The surface our binder covers is built mainly from two helices of the target, with a strand alongside and a short loop between them. It offers a cluster of phenylalanines and aliphatic side chains, bordered by acidic residues and arginines. The target is a RelE family toxin from an actinomycete toxin-antitoxin system.

Here is the target sequence: MIRGFGFHPEARAEFFADVEWYDERELGVGARFEIAVREAIDAAVDSPDSWGVWPGWERSPAVRSKRVNGFPYRVVYFVTGEQLAVVAIAYAKRRPGYWRERINP

We start from this helical minibinder of 87 residues: PPSMDEILAAGQQLLDDVLKGRISKATAERQYNEIHGQAAKVADLATDEQSRLLAIVMRRVVKNAKLDPNLVFRMAAMLLEGKKARQ

Here is the predicted structure of the unmutated complex.
């Protein structure tokens, strides 16, 4: 049973940068993004094995992603013990798998 | 209970303490949670501007004190519920 989640430092930085970017574009959109990201994380915490494995990822740990509804982002995560580790808040147009070095450095 | 303006002032003071390195991470987290609880009691009385300013200030506290981003999620949800109660 997953009991919590944590952010890799670079995923944390991505989250704050994206919220700030949305707030600068339109008042209130950053708050909606925050909520959508939390809902994606909650979905992953509740059902950690239900979301798609990252295409071509064949090493341990299994890495999965959950779509952030309403925004072109995915929460990229893996499970370690009873924790969900968020390794990226990945914008859809970023190079696929740019976060690979954040796992098993 | 404190007014929303007083809560905003407390949030601004907390941010300044964090930016100037005057408090520990643990103390910043406790003060964050106190402000969250105070704001929850009066969120339905806040203007949209007061709510927006508080959210920005407190998000900066989380960022700069290196607190858990879950705190940002909780504050956003609380302020949104207050906004719904005003309409």
């Amino acid at each position: 049973m997953i009991r919590g989640f944590g952010f890799h430092p670079e995923a944390r930085a991505e989250f704050f940068a994206d919220v700030e970017w949305y707030d600068e574009r339109e008042l209130g959109v950053g708050a909606r993004f925050e909520i959508a990201v939390r809902e994606a994380i909650d979905a992953a915490v509740d059902s950690p094995d239900s979301w798609g494995v990252w295409p071509g990822w064949e090493r341990s740990p299994a890495v999965r992603s959950k779509r952030v509804n309403g925004f072109p982002y995915r929460v990229v995560y893996f499970v370690t013990g009873e924790q969900l580790a968020v390794v990226a808040i990945a914008y859809a147009k970023r190079r696929p798998g740019y976060w690979r070095e954040r796992i098993n450095p | 209970p404190p007014s929303m303006d007083e809560i905003l002032a407390a949030g601004q003071q907390l941010l300044d303490d964090v930016l100037k390195g005057r408090i520990s991470k643990a103390t910043a987290e406790r003060q964050y949670n106190e402000i969250h609880g105070q704001a929850a009691k009066v969120a339905d009385l806040a203007t949209d501007e007061q709510s927006r300013l508080l959210a920005i200030v407190m998000r900066r506290v989380v960022k700069n004190a290196k607190l858990d981003p879950n705190l940002v999620f909780r504050m956003a949800a609380m302020l949104l519920e207050g906004k719904k109660a005003r309409q």

The binder presents its third and fourth helices, and the loop joining them, to the target. All structures and shifts in binding here come from computation, not experiment. We compare each mutant with the best design so far, which we call the reference.

We begin with P69I, in the binder's fourth helix, where proline rests against the target's Phe7 and Arg12. The modelled interface improves greatly. Ile69 keeps Phe7 and trades Arg12 for the target's Phe15 and Phe16, so a branched hydrocarbon probably fills this aromatic patch better than the compact proline ring. Elsewhere, binder Arg59 loses its salt bridge to target Glu20, and binder Val62 leaves Phe16. This mutant becomes the reference.

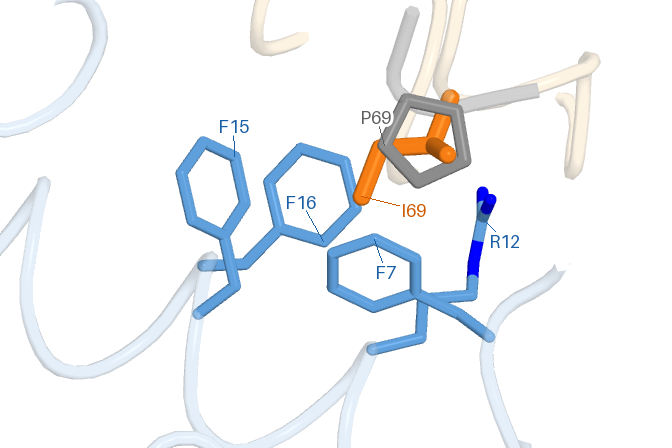
P69I with target Phe7, Arg12, Phe15 and Phe16; in close-ups the old side chain is gray, the new one orange and target residues blue. Only one of the repeated predictions is pictured each time, with dashes for its possible hydrogen bonds; the text follows the consensus of the predictions, so the two can differ.

Next, V62D comes with F73S. Binder Val62 makes a backbone hydrogen bond to target Arg12, while Phe73 nestles among the target's Phe5, Phe7, Phe15, Val37, Arg38 and Ile41. The mutant ranks far lower, and it cannot be placed reliably on the target. Losing so well enclosed a ring is a plausible cause, though the new aspartate may contribute.

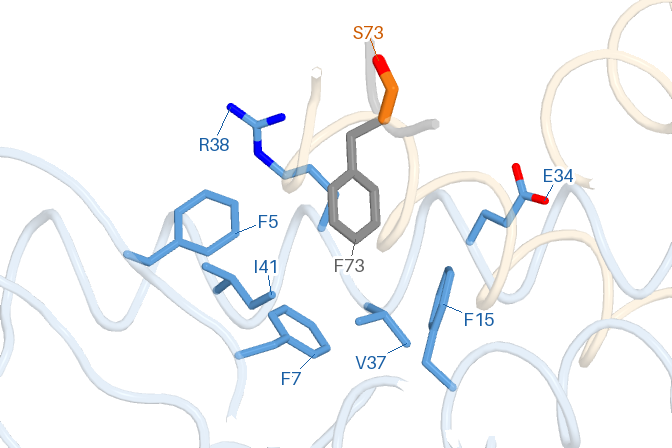
F73S, overlaid on the reference pose, with target residues including Phe5, Phe7, Phe15 and Ile41.

In the third helix, we pair I56N with R59I. Ile56 only grazes target Asp23; Arg59 lies across the target's Phe16 and Val19 and forms salt bridges with its Asp23 and Glu34. The modelled interaction gets much weaker. Asn56 hydrogen bonds to Asp23 and reaches target Leu27, and Ile59 adds target Phe15 to the existing packing. The salt bridges are gone, however, which may outweigh those gains.

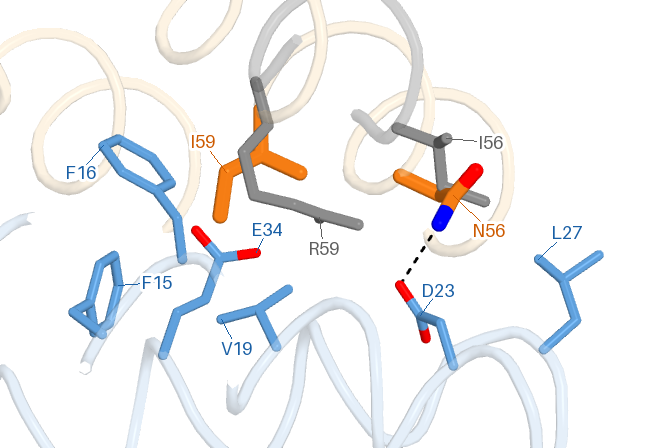
R59I and I56N beside target Phe15, Phe16, Val19, Asp23, Leu27 and Glu34.

With I69Y, an aromatic ring replaces the isoleucine that meets the target's Phe7, Phe15 and Phe16. This scores far below the reference. Tyrosine touches the same rings, but despite some new contacts elsewhere, binder Val72 loses Phe15 and Phe16, and binder Lys63 loses its salt bridge to target Glu20. The extra bulk probably displaces its neighbors.

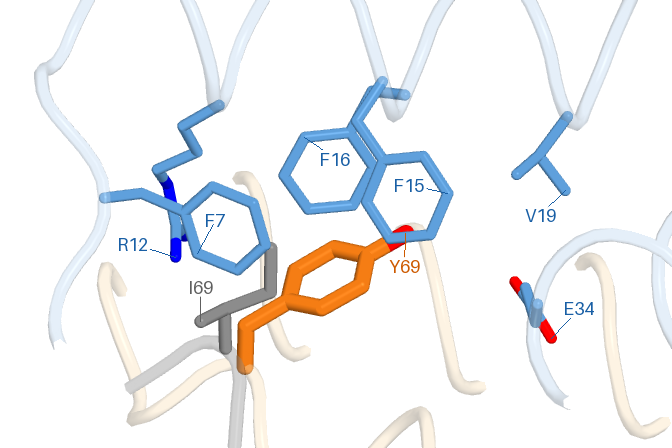
I69Y among target Phe7, Arg12, Phe15, Phe16, Val19 and Glu34.

Now take F73V, which changes the binder ring lodged between the target's strand and helices. The modelled interface deteriorates sharply. Of the ring's partners, Val73 retains only target Arg38, which also gains a hydrogen bond from binder Asn70. Valine is hydrophobic, but seems too short to reach the surrounding phenylalanines.

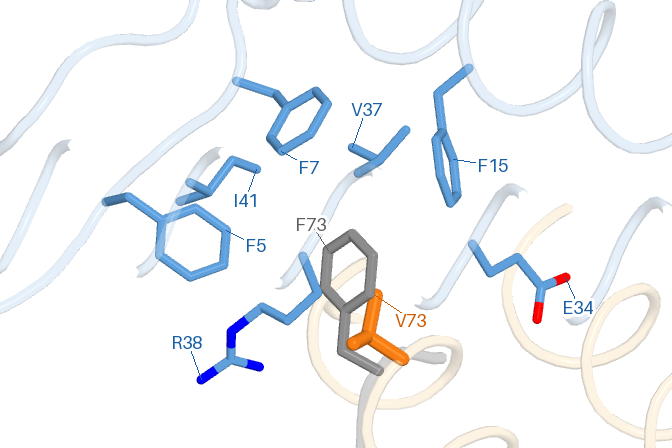
F73V with target Phe5, Phe7, Phe15, Glu34, Val37, Arg38 and Ile41.

The next mutant combines L67I and F73Q. Leu67, in the binder's loop, has a backbone hydrogen bond to target Arg12, and Phe73 occupies the hydrophobic pocket we just saw. The pair is computed to be highly unfavorable, and no dependable bound arrangement emerges. A polar amide is likely a poor match for that pocket, but we cannot separate the two changes.

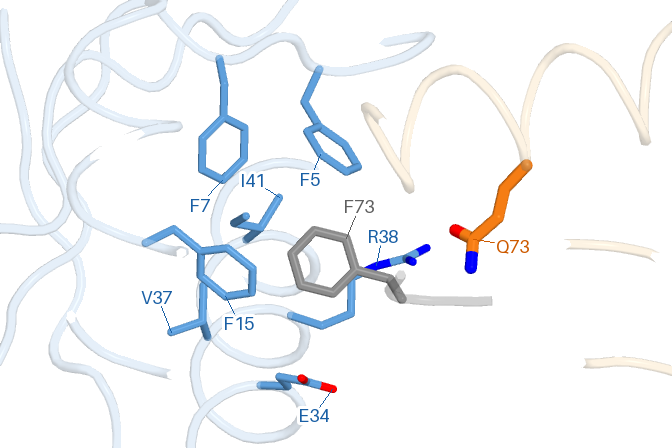
F73Q, superimposed on the reference pose, near target Phe5, Phe7, Phe15 and Arg38.

What about L67W alone, at the loop residue whose backbone bonds to target Arg12? It ranks far lower. The hydrogen bond survives, and tryptophan adds no contact, while binder Val72 slips off target Phe15. The large ring may disturb the loop, but these contacts hardly explain so large a drop.

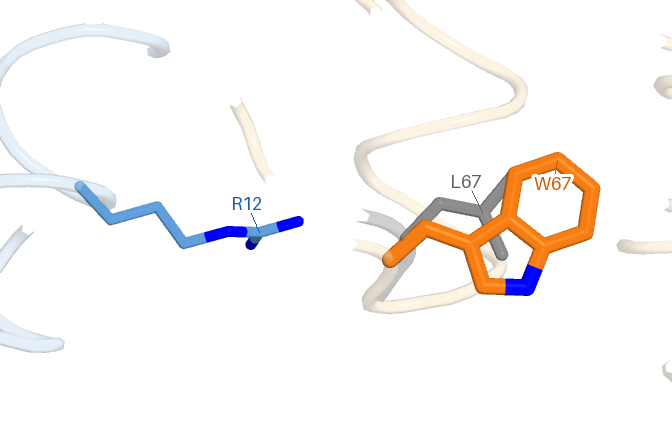
L67W next to target Arg12.

V72N changes a fourth-helix valine that touches the target's Phe15, Phe16 and Glu34. The result falls far below the reference. The binder's placement becomes uncertain, leaving no new contacts to interpret. Perhaps the shape or hydrogen bonding geometry of asparagine fits this space poorly.

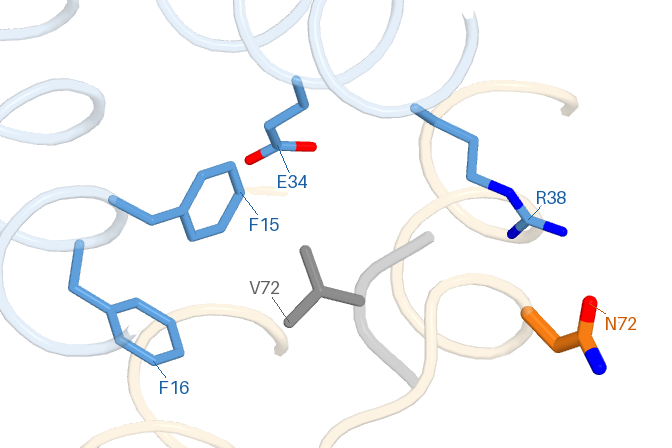
V72N, laid over the reference pose, with target Phe15, Phe16, Glu34 and Arg38.

K66E and L80E introduce glutamates where binder Lys66 skims target Arg12 and Leu80 skims target Ile35. The ranking is essentially unchanged. Glu66 remains only marginally in touch with Arg12, while Glu80 settles against Ile35. Both positions appear peripheral enough to accept a negative charge, and we keep the existing reference.

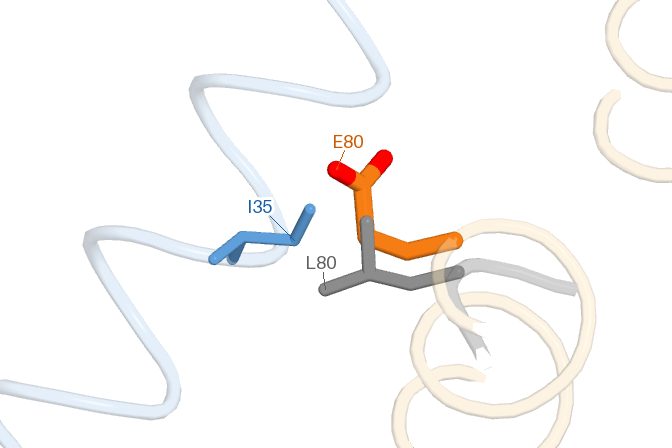
L80E beside target Ile35.

With F73L we return to the ring that spans the target's pocket from Phe5 to Ile41. The modelled interaction gets weaker. Leu73 holds on to the target's Phe5, Phe15 and Arg38 and adds a backbone hydrogen bond to Arg38, but loses Phe7, Val37 and Ile41. Leucine apparently fills more of the pocket than valine, which would explain its smaller penalty.

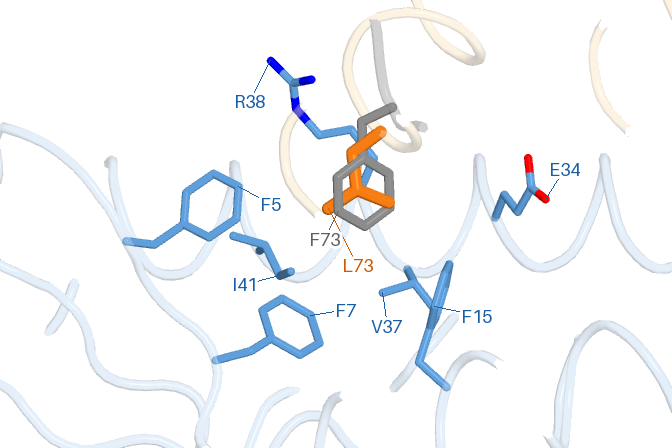
F73L surrounded by target Phe5, Phe7, Phe15, Val37, Arg38 and Ile41.

N70G removes a fourth-helix side chain that leans on target Phe5. This mutant scores about level with the reference and is not carried forward. Gly70 makes no persistent contact with the target, suggesting that the asparagine contributes little.

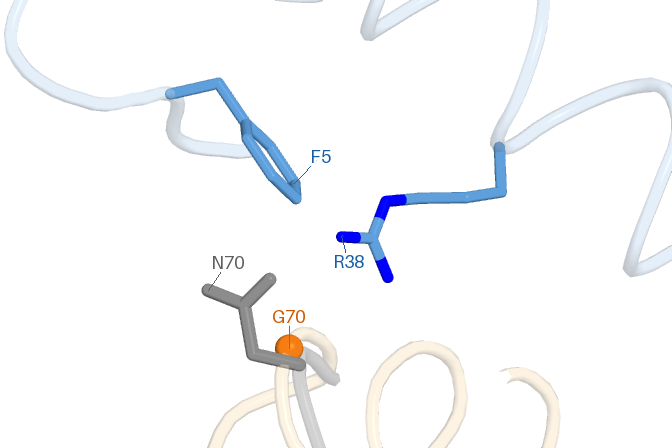
N70G near target Phe5 and Arg38.

R59L changes only the arginine that covers the target's Phe16 and Val19 and pairs with its Asp23 and Glu34. The modelled interface deteriorates badly. Leu59 touches target Phe15, Phe16, Val19 and Glu34, but cannot form salt bridges. Arginine probably suits this site because its hydrocarbon stem lies on nonpolar surface while its charged tip reaches the acids.

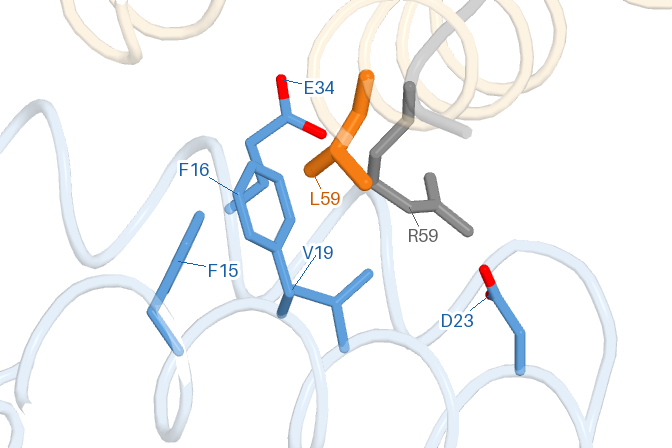
R59L with target Phe15, Phe16, Val19, Asp23 and Glu34.

Now I69Y and F73V appear together, replacing binder residues that share the target's Phe7 and Phe15. The combination ranks far lower, with no trustworthy position on the target. Each change was unfavorable alone, and added bulk at one site evidently does not make up for lost bulk at the other.

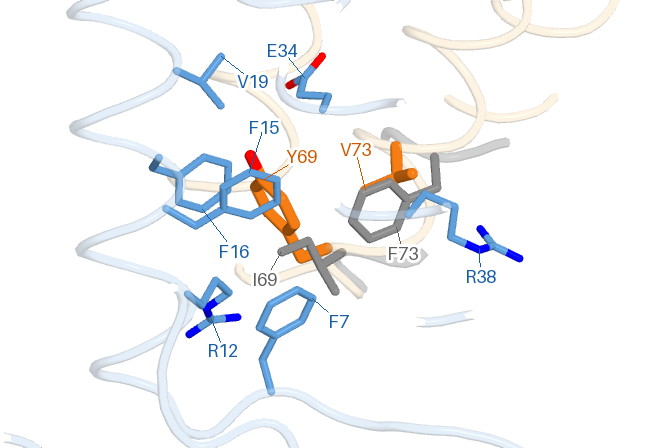
F73V and I69Y, overlaid on the reference pose, near target Phe7, Phe15, Phe16 and Arg38.

In R59H with I69M, the changes fall on the arginine bridging target Asp23 and Glu34 and the isoleucine in the aromatic patch. The modelled interaction becomes far weaker. His59 touches and hydrogen bonds to Glu34, without the salt bridges. Met69 keeps the target's phenylalanines and adds its Arg12, and binder Val62 regains target Phe16. The missing arginine is the likelier cause, though methionine is not tested alone.

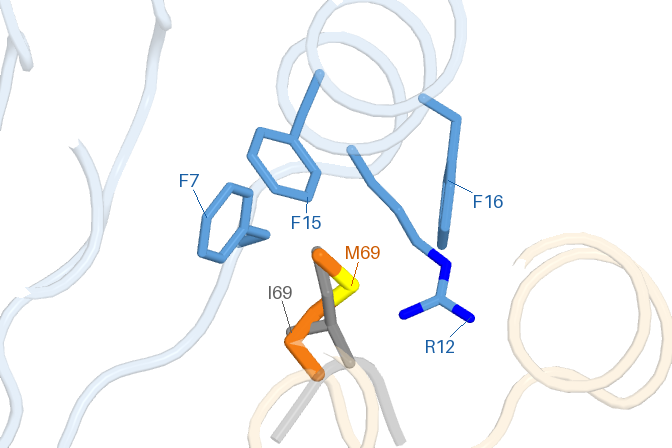
I69M against target Phe7, Arg12, Phe15 and Phe16.

I56M and R59E both involve target Asp23, which Ile56 brushes and Arg59 engages by charge. This mutant is computed to be strongly unfavorable. The binder shifts, and neither new residue keeps a stable hold on the target. Repulsion between Glu59 and the target's acids is a reasonable explanation.

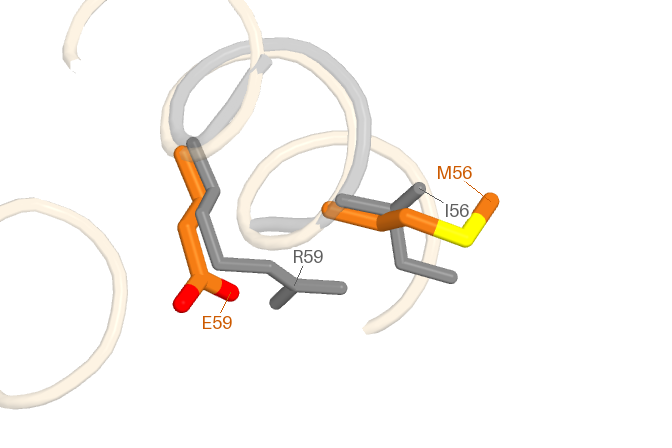
R59E and I56M, with the old binder laid onto the new pose and no target residue near enough to draw.

Moving to the ends of the interface, we have R52A and L80D. Binder Arg52 rests on Leu27 in the target's loop, and Leu80 lightly touches target Ile35. The modelled interface improves. Ala52 still meets Leu27, Asp80 sits against Ile35, and binder Ala76 gains contact with target Glu34. Shorter side chains may let the helices settle closer, although neither change can take the credit alone. Both enter the reference.

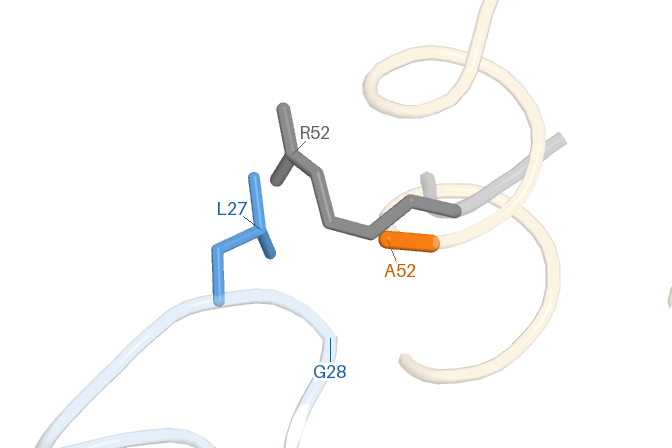
R52A beside target Leu27 and Gly28.

On that background comes V72S, at the valine lying against the target's Phe15, Phe16 and Glu34. It ranks higher. Ser72 exchanges that packing for a hydrogen bond to Glu34, and binder Phe73 now touches Glu34 too. Since asparagine fared so poorly on the earlier background, polarity alone is unlikely to be the reason; a small hydroxyl may fit where a larger amide cannot. We carry Ser72 forward.

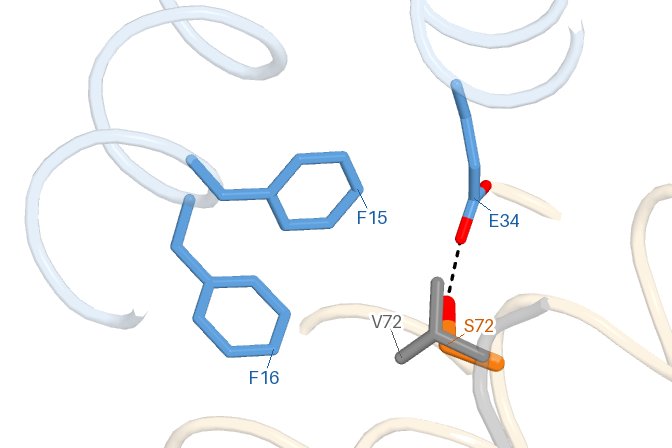
V72S with target Phe15, Phe16 and Glu34.

Here is I56N by itself, replacing an isoleucine that now rests against target Asp23. The ranking hardly moves, and the reference stays. Asn56 again hydrogen bonds to Asp23 and contacts target Leu27, perhaps only repaying the cost of shedding water. This points to R59I as the main liability in the earlier pairing.

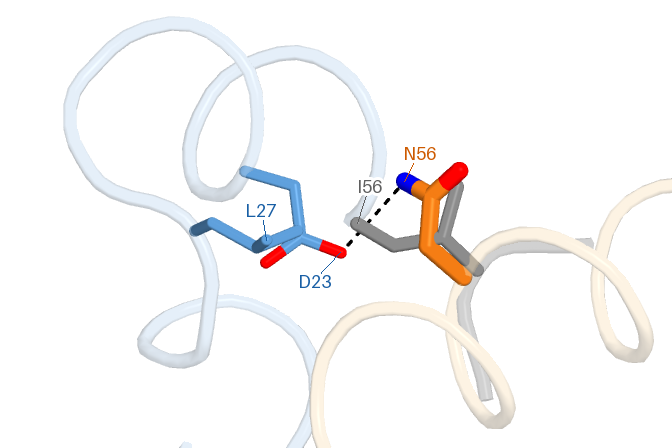
I56N near target Asp23 and Leu27.

K63D comes with L67Q. Binder Lys63 lies on target Phe16 and forms a salt bridge with target Glu20, while Leu67 bonds through its backbone to target Arg12. The mutant scores far below the reference, and its bound position is unresolved. Aspartate facing Glu20 would be expected to repel it, but the loop change could also matter.

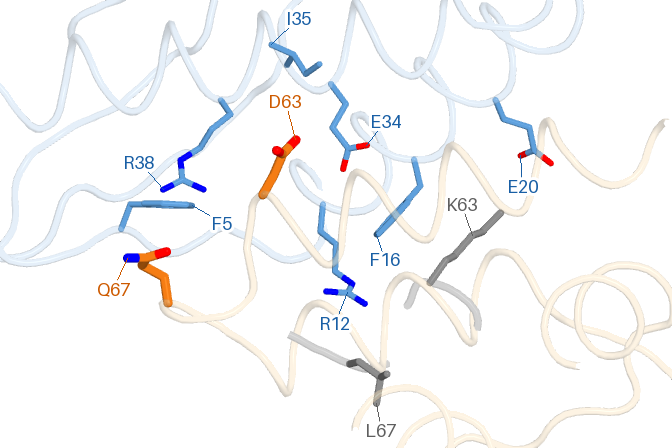
K63D and L67Q, superimposed on the reference pose, with target residues including Arg12, Phe16 and Glu20.

The best design overall therefore carries R52A, P69I, V72S and L80D. It ranks far higher than the start, and its interface is predicted with confidence.

Its sequence is: PPSMDEILAAGQQLLDDVLKGRISKATAERQYNEIHGQAAKVADLATDEQSALLAIVMRRVVKNAKLDINLSFRMAAMLDEGKKARQ

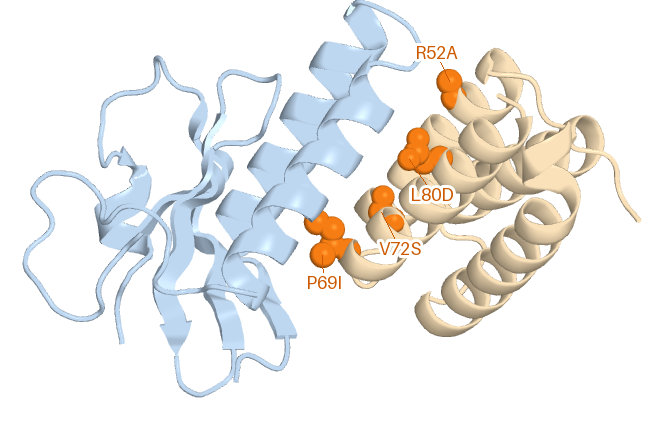
The whole final complex, with the target pale blue, the binder pale orange and side chains that differ from the start as orange spheres.

So what does this target want from a binder? The predictions favor a closely fitted hydrophobic center: phenylalanine at binder position 73, reaching between the target's strand and helices, and isoleucine at 69, against the target's Phe7, Phe15 and Phe16. Around it they favor partners for the target's acids, with binder Arg59 bridging Asp23 and Glu34, a small hydroxyl at 72 for Glu34 and, on less direct evidence, Lys63 for Glu20. The backbone at binder positions 62 and 67 holds target Arg12, and leucine remains the preferred residue at 67.

There is more latitude at binder positions 56, 66 and 70, while alanine at 52 and aspartate at 80 are favored as a pair. What the predictions advise against is a smaller or polar residue at 73, tyrosine at 69, tryptophan at 67, asparagine at 72, and removing or reversing the positive charges that face the target's acidic rim.